The target is thiol reductase thioredoxin: MSKFGELIDAKVPVLIDFFTEWNEPSVAMNEVIRDVAAALGDKARVIKIDVEKNRELADALRVKGLPTLMIYKAGQMVWRQSGELDANTLITLVQEQA

Our starting antibody Fv, numbered sequentially along each chain: VH: QVQLQESGPGLVKPSETLSLTCTVSGFSLSGYSLHWVRQAPGKGLEWLGVILPGGITNYNTPFTSRLTISVDTSKNQFSLKLSSVTAADTAVYYCARSKSLAFDHWGQGTLVTVSS VL: EIVLTQSPDFQSVTPKEKVTITCRASQSAGNLLHWYQQKPDQSPKLLIKHASTLESGIPSRFSGSGSGTDFTLTINSLEAEDAATYYCQQSVKHPYTFGQGTKLEIK

Modelled complex:
């Protein structure tokens, strides 16, 4: 099982934020992701992936716009969107996957 | 078959608490967010708030001090309480569910009139 | 909060013609924009989710397009049963908001 496969193989929903440090919308999501992680606690796995440090993975998943947000449930991608979302919307999306 | 049905008193006196129940069937509450939306006579739709599968609630800003949404999973019900009502709260009240942020099923709606 | 402005407010249309309704958002909604149909004395019914995805059971004459701030609902061959009020709704940011509605009548 690949390292990415292990990350998304969880009993809880997995929220992934694909970002770069130089991209201003990605940076704006840092506070949002922190708030989501705090609100959900152990009911979700929240992961940030720097696309410049993970180029092959980002290419395989066809990550083009940044930030790109993905939600996985039981190893399967169930939701994907490029662009910013607020914390309440993300919390809603993740909990609808629970 | 997915169903949502609102119930509660159709007439409420000013300053009292409006209390409604939505009874659901045909789906598990654990996978869906549950919303209340209202529509004043002849007017558009207004989102009131949501309760998420994990119990987190979010309310539209004008209602944060007056609105409570709760769920009773053992009865397949969720409810709305809106305190200190006025004539401006007269509306058809809908319950609805969402998955992936779209309201895919709605109740039939119940008219609540606030009248002195 | 995000204001959704629909155009037109009202349209009287001949059966079989193409109808276009627009929704403009005051801030970007990405693709988290949904369309509902409400017939008189009925609850709203989801037509299009996520800007362009047709809900199961909805006739293929309905379609949605757009992203960001500008969205369109299209009915390609209007039928008498399509007389209703149509609403757009965004779910990108709390509070969720609806457009003011577009009422369609049949000539």
């Amino acid at each position: 099982m690949s390292k990415f496969g292990e990350l998304i193989d969880a009993k809880v929903p997995v929220l992934i934020d694909f970002f770069t440090e130089w991209n201003e919308p990605s940076v704006a999501m840092n506070e949002v992701i922190r708030d989501v992680a705090a609100a959900l606690g152990d009911k979700a796995r929240v992961i940030k992936i720097d696309v410049e440090k993970n180029r092959e993975l980002a290419d395989a998943l066809r990550v083009k716009g940044l930030p790109t947000l993905m939600i996985y449930k039981a190893g399967q991608m169930v939701w994907r969107q490029s662009g910013e979302l607020d914390a309440n919307t993300l919390i809603t999306l993740v909990q609808e996957q629970a | 078959q997915v169903q949502l049905q609102e119930s509660g008193p159709g007439l409420v006196k000013p300053s009292e608490t409006l209390s409604l129940t939505c009874t659901v069937s045909g789906f598990s509450l654990s996978g869906y967010s549950l919303h209340w939306v209202r529509q004043a006579p002849g007017k558009g739709l207004e989102w009131l708030g949501v309760i998420l599968p994990g119990g987190i609630t979010n309310y539209n800003t004008p209602f944060t001090s007056r609105l409570t949404i709760s769920v009773d999973t053992s009865k397949n019900q969720f409810s709305l309480k809106l305190s200190s009502v006025t004539a401006a709260d007269t509306a058809v009240y809908y319950c609805a569910r969402s998955k992936s942020l779209a309201f895919d099923h709605w109740g039939q709606g119940t008219l609540v009139t606030v009248s002195s | 909060e995000i204001v959704l402005t629909q155009s037109p407010d009202f349209q009287s249309v001949t059966p079989k013609e193409k109808v276009t309704i627009t929704c403009r958002a005051s801030q970007s909604a990405g693709n988290l924009l949904h369309w509902y149909q409400q017939k008189p004395d009925q609850s709203p019914k989801l037509l299009i989710k996520h800007a362009s995805t047709l809900e199961s059971g909805i006739p293929s004459r309905f379609s949605g397009s757009g992203s960001g701030t500008d969205f369109t609902l299209t009915i390609n061959s209007l039928e008498a049963e399509d007389a209703a009020t149509y609403y757009c709704q965004q779910s990108v940011k709390h509070p969720y908001t609806f457009g003011q509605g577009t009422k369609l009548e049949i000539k």

Every structure and outcome here comes from computational prediction, and none from measurement.

## Heavy-chain Ser98

We begin in CDR-H3, changing heavy-chain serine 98 to arginine, and the modelled interface deteriorates sharply. The serine hydrogen-bonds to Glu96, on a helix of the target. Arginine might seem a natural partner for a glutamate, but this mutant cannot be placed reliably on the target, perhaps because the long side chain has no room. The starting design remains the parent, our best so far.

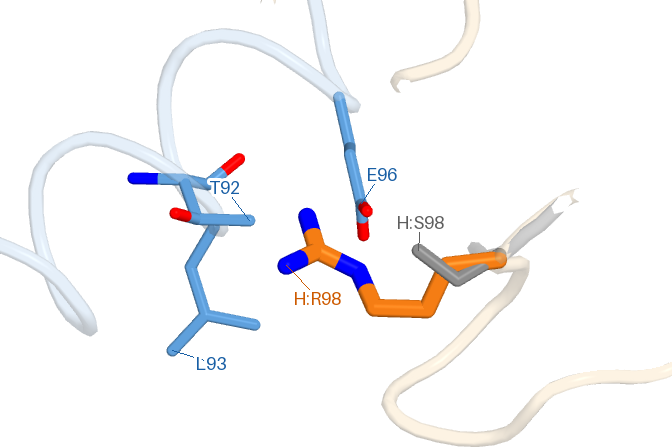
Heavy-chain serine 98 (gray) to arginine (orange), overlaid on the parent's pose, with target Thr92, Leu93 and Glu96 (blue). Throughout, dashed lines are the polar contacts of just the one model drawn; the description keeps to bonds found in a majority of the models.

## Heavy-chain Asn58

In CDR-H2, heavy-chain asparagine 58 to phenylalanine is predicted to be advantageous. The asparagine rests against target Asn88, while the ring keeps that contact and also reaches target Ile91. Covering this hydrophobic side chain probably explains the gain. The mutant becomes the parent.

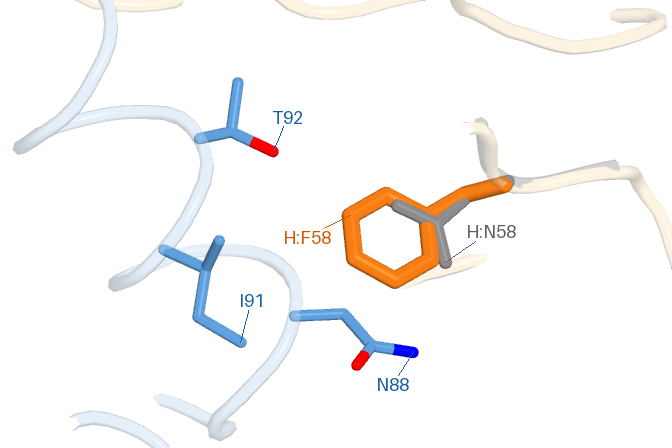
Heavy-chain asparagine 58 to phenylalanine, with target Asn88, Ile91 and Thr92.

## Heavy-chain Ser100

With heavy-chain serine 100 to asparagine, in CDR-H3, the modelled interface improves. Both residues lie against target Trp79 and hydrogen-bond through their backbone to target Glu96. The longer amide adds a hydrogen bond to target Gln97, the likely source of the benefit. We carry it forward.

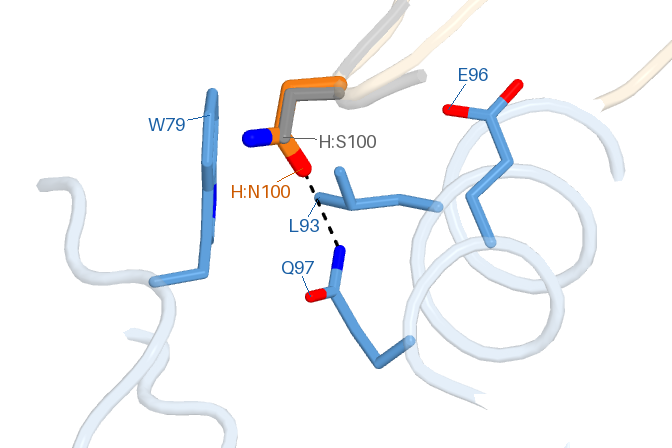
Heavy-chain serine 100 to asparagine, with target Trp79, Leu93, Glu96 and Gln97.

## Heavy-chain Leu52

Heavy-chain leucine 52 to tyrosine, in CDR-H2, is predicted to be severely damaging. Leucine nestles against Ile91, Thr92 and Gln95 of the target helix, whereas tyrosine yields no trustworthy arrangement of the complex. A larger, rigid ring may simply not fit here, and we keep the leucine.

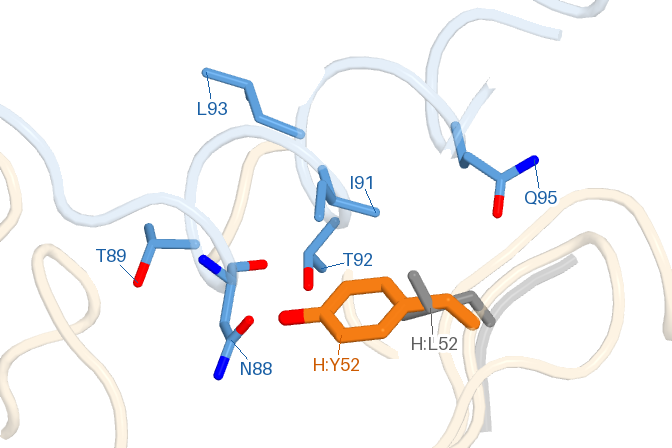
Heavy-chain leucine 52 to tyrosine, overlaid on the parent's pose, near target Ile91, Thr92 and Gln95.

## Heavy-chain Phe58

When we change heavy-chain phenylalanine 58 to alanine, the modelled interface deteriorates. The ring covers target Asn88 and Ile91, but the methyl group finds no lasting contact. Light-chain His94 picks up a hydrogen bond to target Asn88, apparently too little to replace that packing. Phenylalanine stays.

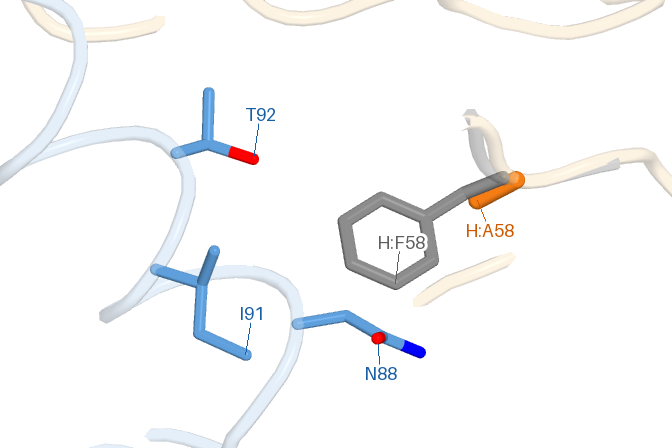
Heavy-chain phenylalanine 58 to alanine, with target Asn88, Ile91 and Thr92.

## Heavy-chain Lys99

Back in CDR-H3, heavy-chain lysine 99 to isoleucine is predicted to be damaging. Lysine hydrogen-bonds to the backbone of target Glu96, and isoleucine merely leans on that residue. Nonpolar contact seems a poor substitute for the bond, so the parent stands.

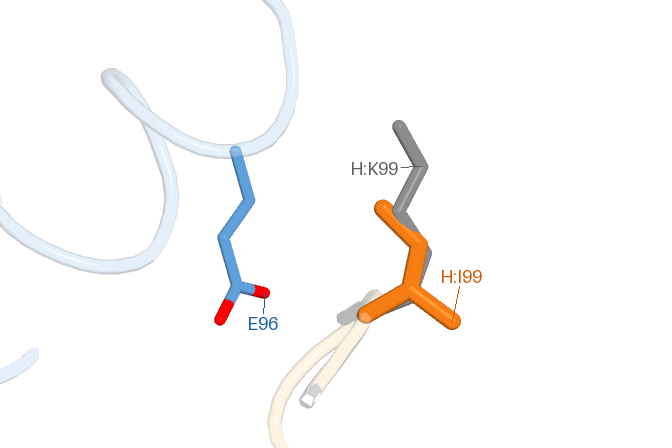
Heavy-chain lysine 99 to isoleucine, with target Glu96.

## Heavy-chain Ser33

Heavy-chain serine 33 to glycine, in CDR-H1, is predicted to be tolerated. Serine both touches and hydrogen-bonds to target Glu96, which glycine hardly reaches. A new hydrogen bond from the backbone of heavy-chain Gly54 to target Lys43 may offset the loss. With no net gain, we retain serine.

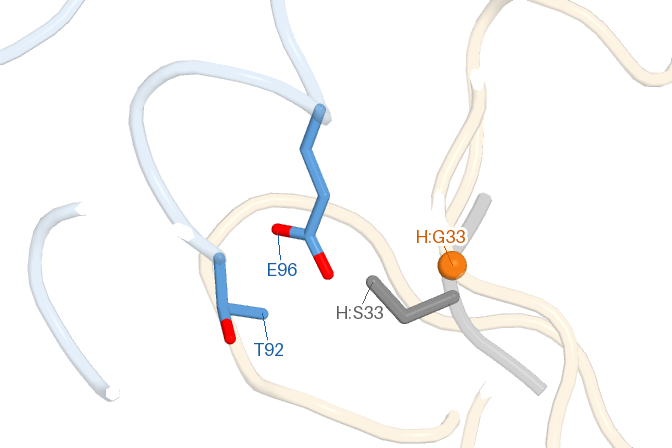
Heavy-chain serine 33 to glycine, with target Thr92 and Glu96.

## Light-chain Tyr96

In CDR-L3, light-chain tyrosine 96 to aspartate leaves the modelled interface about as good as before. Tyrosine only grazes target Thr89 and Thr92, so there is probably little to lose. Aspartate makes no consistent contact, while light-chain His94 gains a hydrogen bond to target Thr92. The replacement is not kept.

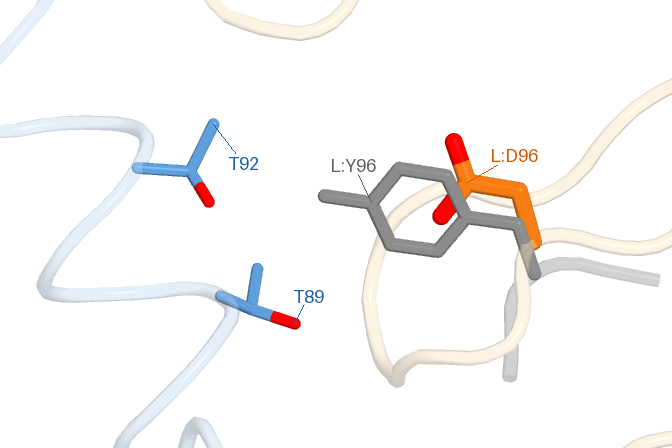
Light-chain tyrosine 96 to aspartate, with target Thr89 and Thr92.

## Heavy-chain Ile56 and Asn100

This mutant combines heavy-chain isoleucine 56 to valine, in CDR-H2, with heavy-chain asparagine 100 to histidine, and the modelled interface deteriorates greatly. Isoleucine brushes target Ala39, Leu40, Ile91 and Gln95, of which valine reaches only Gln95. Histidine preserves asparagine's contacts with target Trp79, Glu96 and Gln97, but neighbouring heavy-chain Lys99 loses its bond to the backbone of target Glu96.

These modest differences do not fully explain so large a decline, and we cannot assign it to either replacement alone. Both are set aside.

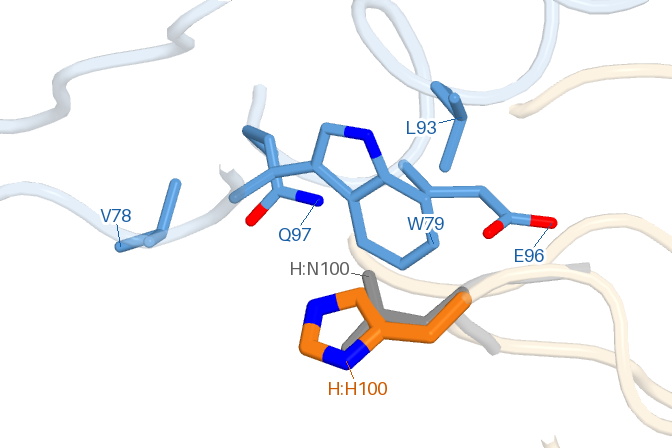
Heavy-chain asparagine 100 to histidine, with target Trp79, Glu96 and Gln97.

## Heavy-chain Asn100

Heavy-chain asparagine 100 to tryptophan is predicted to be damaging. The indole spreads over target Val78, Trp79, Leu93 and Gln97, and the backbone bond to target Glu96 survives. However, the hydrogen bond to target Gln97 disappears, as does the one from the backbone of heavy-chain Leu101 to target Glu96. Broader packing apparently fails to repay those losses, and asparagine stays.

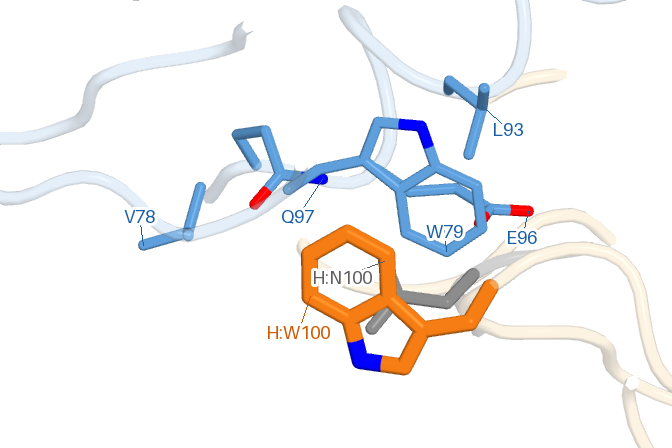
Heavy-chain asparagine 100 to tryptophan, with target Val78, Trp79, Leu93, Glu96 and Gln97.

## Light-chain Gly30

Moving to CDR-L1, we change light-chain glycine 30 to leucine, and the modelled interface improves. Glycine has no stable contact, whereas leucine settles against target Gln81 and Gly83, where a strand runs into a loop. Light-chain Asn31 gains a hydrogen bond to target Gln81 and light-chain Leu32 packs against it, although light-chain Val92 lets go of target Leu85. Closer engagement of CDR-L1 seems to outweigh that loss, and this is our new parent.

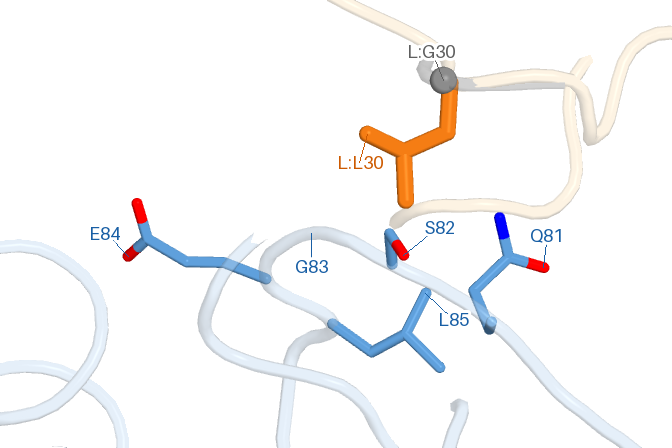
Light-chain glycine 30 to leucine, with target Gln81 through Leu85.

## Heavy-chain Ser30

Heavy-chain serine 30 to threonine, in CDR-H1, is predicted to be neutral. Serine skims target Gln95 and Ala98, and threonine only the latter, as we might expect at the rim of an interface. The backbone of heavy-chain Gly54 gains a hydrogen bond to target Gln95 without evident benefit. We keep the parent.

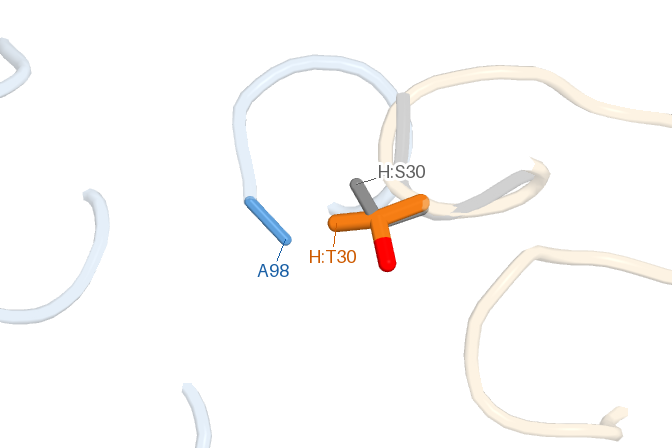
Heavy-chain serine 30 to threonine, with target Ala98.

## Heavy-chain Ser98 revisited

With heavy-chain serine 98 to tyrosine, the modelled interface deteriorates severely. The ring meets target Thr92 but gives up serine's hydrogen bond to target Glu96. Nearby, heavy-chain Asn100 loses its hold on target Trp79 and Gln97, and heavy-chain Leu101 loses its backbone bond to target Glu96.

Light-chain Val92 regains target Leu85 and light-chain Tyr96 bonds to target Thr89, without making up the difference. Together with the arginine mutant, this suggests that bulk here unseats CDR-H3. Serine stays.

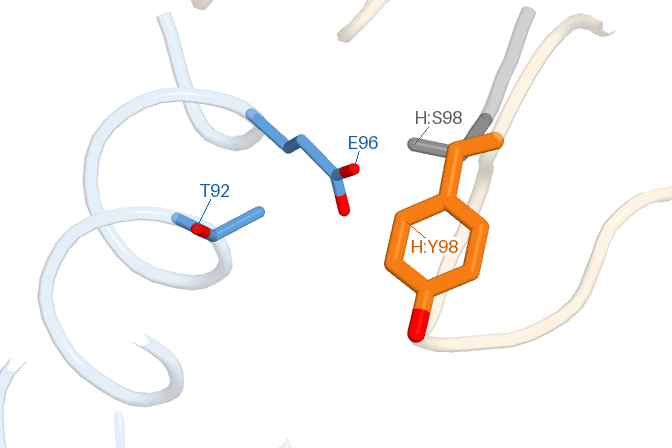
Heavy-chain serine 98 to tyrosine, with target Thr92 and Glu96.

## Heavy-chain Gly54 and light-chain Tyr96

Pairing heavy-chain glycine 54 to serine, in CDR-H2, with light-chain tyrosine 96 to tryptophan is predicted to be advantageous. Glycine scarcely meets target Lys43 and Gln95, while serine lies against the lysine and hydrogen-bonds to the glutamine through both backbone and side chain. Tryptophan turns tyrosine's glancing contacts into a hydrogen bond to target Thr89 and packing against target Thr92.

Elsewhere, heavy-chain Leu101 gains contact with target Trp79, and light-chain Val92 and His94 with target Leu85 and Thr89, respectively. Either replacement, or both, could be responsible, and they enter the parent together.

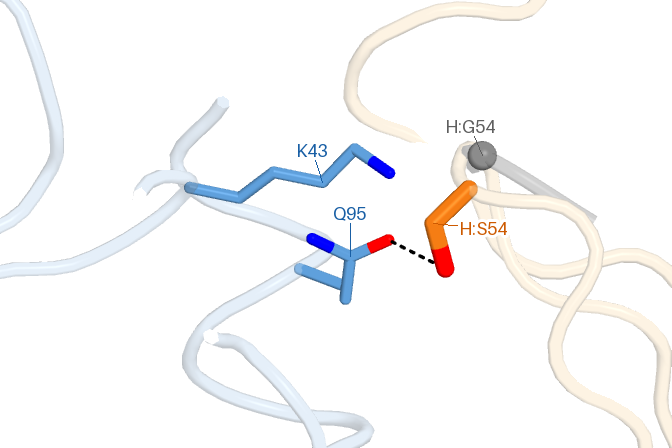
Heavy-chain glycine 54 to serine, with target Lys43 and Gln95.

## Light-chain His94

In CDR-L3, light-chain histidine 94 to phenylalanine is predicted to be tolerated, with no real gain. Histidine sits against target Asn88 and Thr89 and bonds through its backbone to target Asp86. Phenylalanine lacks that bond and contacts target Asn88 and Thr92. Heavy-chain Ser54, Phe58 and Leu101 also lose their packing with target Lys43, Ile91 and Trp79, respectively. The contacts do not explain why this costs so little. We retain histidine.

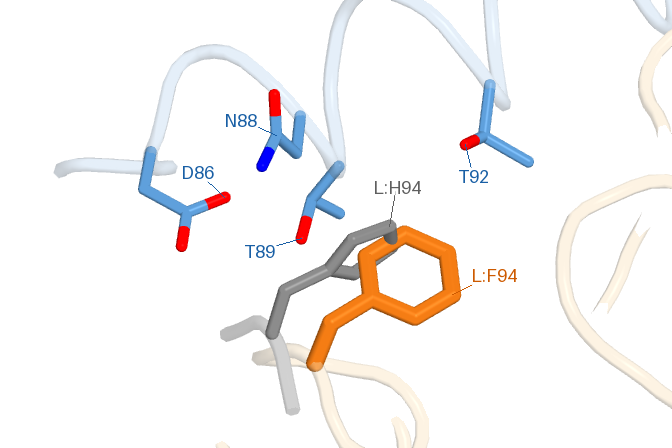
Light-chain histidine 94 to phenylalanine, with target Asp86, Asn88, Thr89 and Thr92.

## What the target asks of a binder

The best design in the series carries heavy-chain Ser54, Phe58 and Asn100 with light-chain Leu30 and Trp96. Its interface is confidently modelled and is predicted to be far better than that of the starting design.

Its sequence is: VH: QVQLQESGPGLVKPSETLSLTCTVSGFSLSGYSLHWVRQAPGKGLEWLGVILPSGITFYNTPFTSRLTISVDTSKNQFSLKLSSVTAADTAVYYCARSKNLAFDHWGQGTLVTVSS VL: EIVLTQSPDFQSVTPKEKVTITCRASQSALNLLHWYQQKPDQSPKLLIKHASTLESGIPSRFSGSGSGTDFTLTINSLEAEDAATYYCQQSVKHPWTFGQGTKLEIK

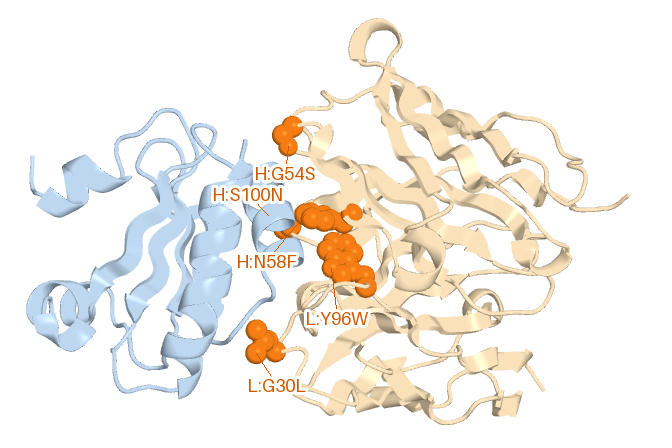
The final complex, with the target pale blue, the binder pale orange and side chains that differ from the start as orange spheres.

The predictions favor a binder built around the target helix from Asn88 to Gln97, with hydrogen bonds converging on Glu96. In the heavy chain, that means a small serine at 98, a donor such as lysine at 99, and a compact amide at 100 that reaches target Gln97. Heavy-chain Leu52, Phe58 and Leu101 supply hydrophobic packing along the helix.

Around this core, the predictions favor leucine at light-chain 30, against target Gln81 and Gly83, and the combination of a small polar serine at heavy-chain 54 with tryptophan at light-chain 96. Heavy-chain 30 and 33 and light-chain 94 accept the replacements tried.

They argue against bulky side chains at heavy-chain 98, tyrosine at heavy-chain 52, trimming heavy-chain 58 to alanine, and trading the hydrogen bonds of CDR-H3 for extra nonpolar contact.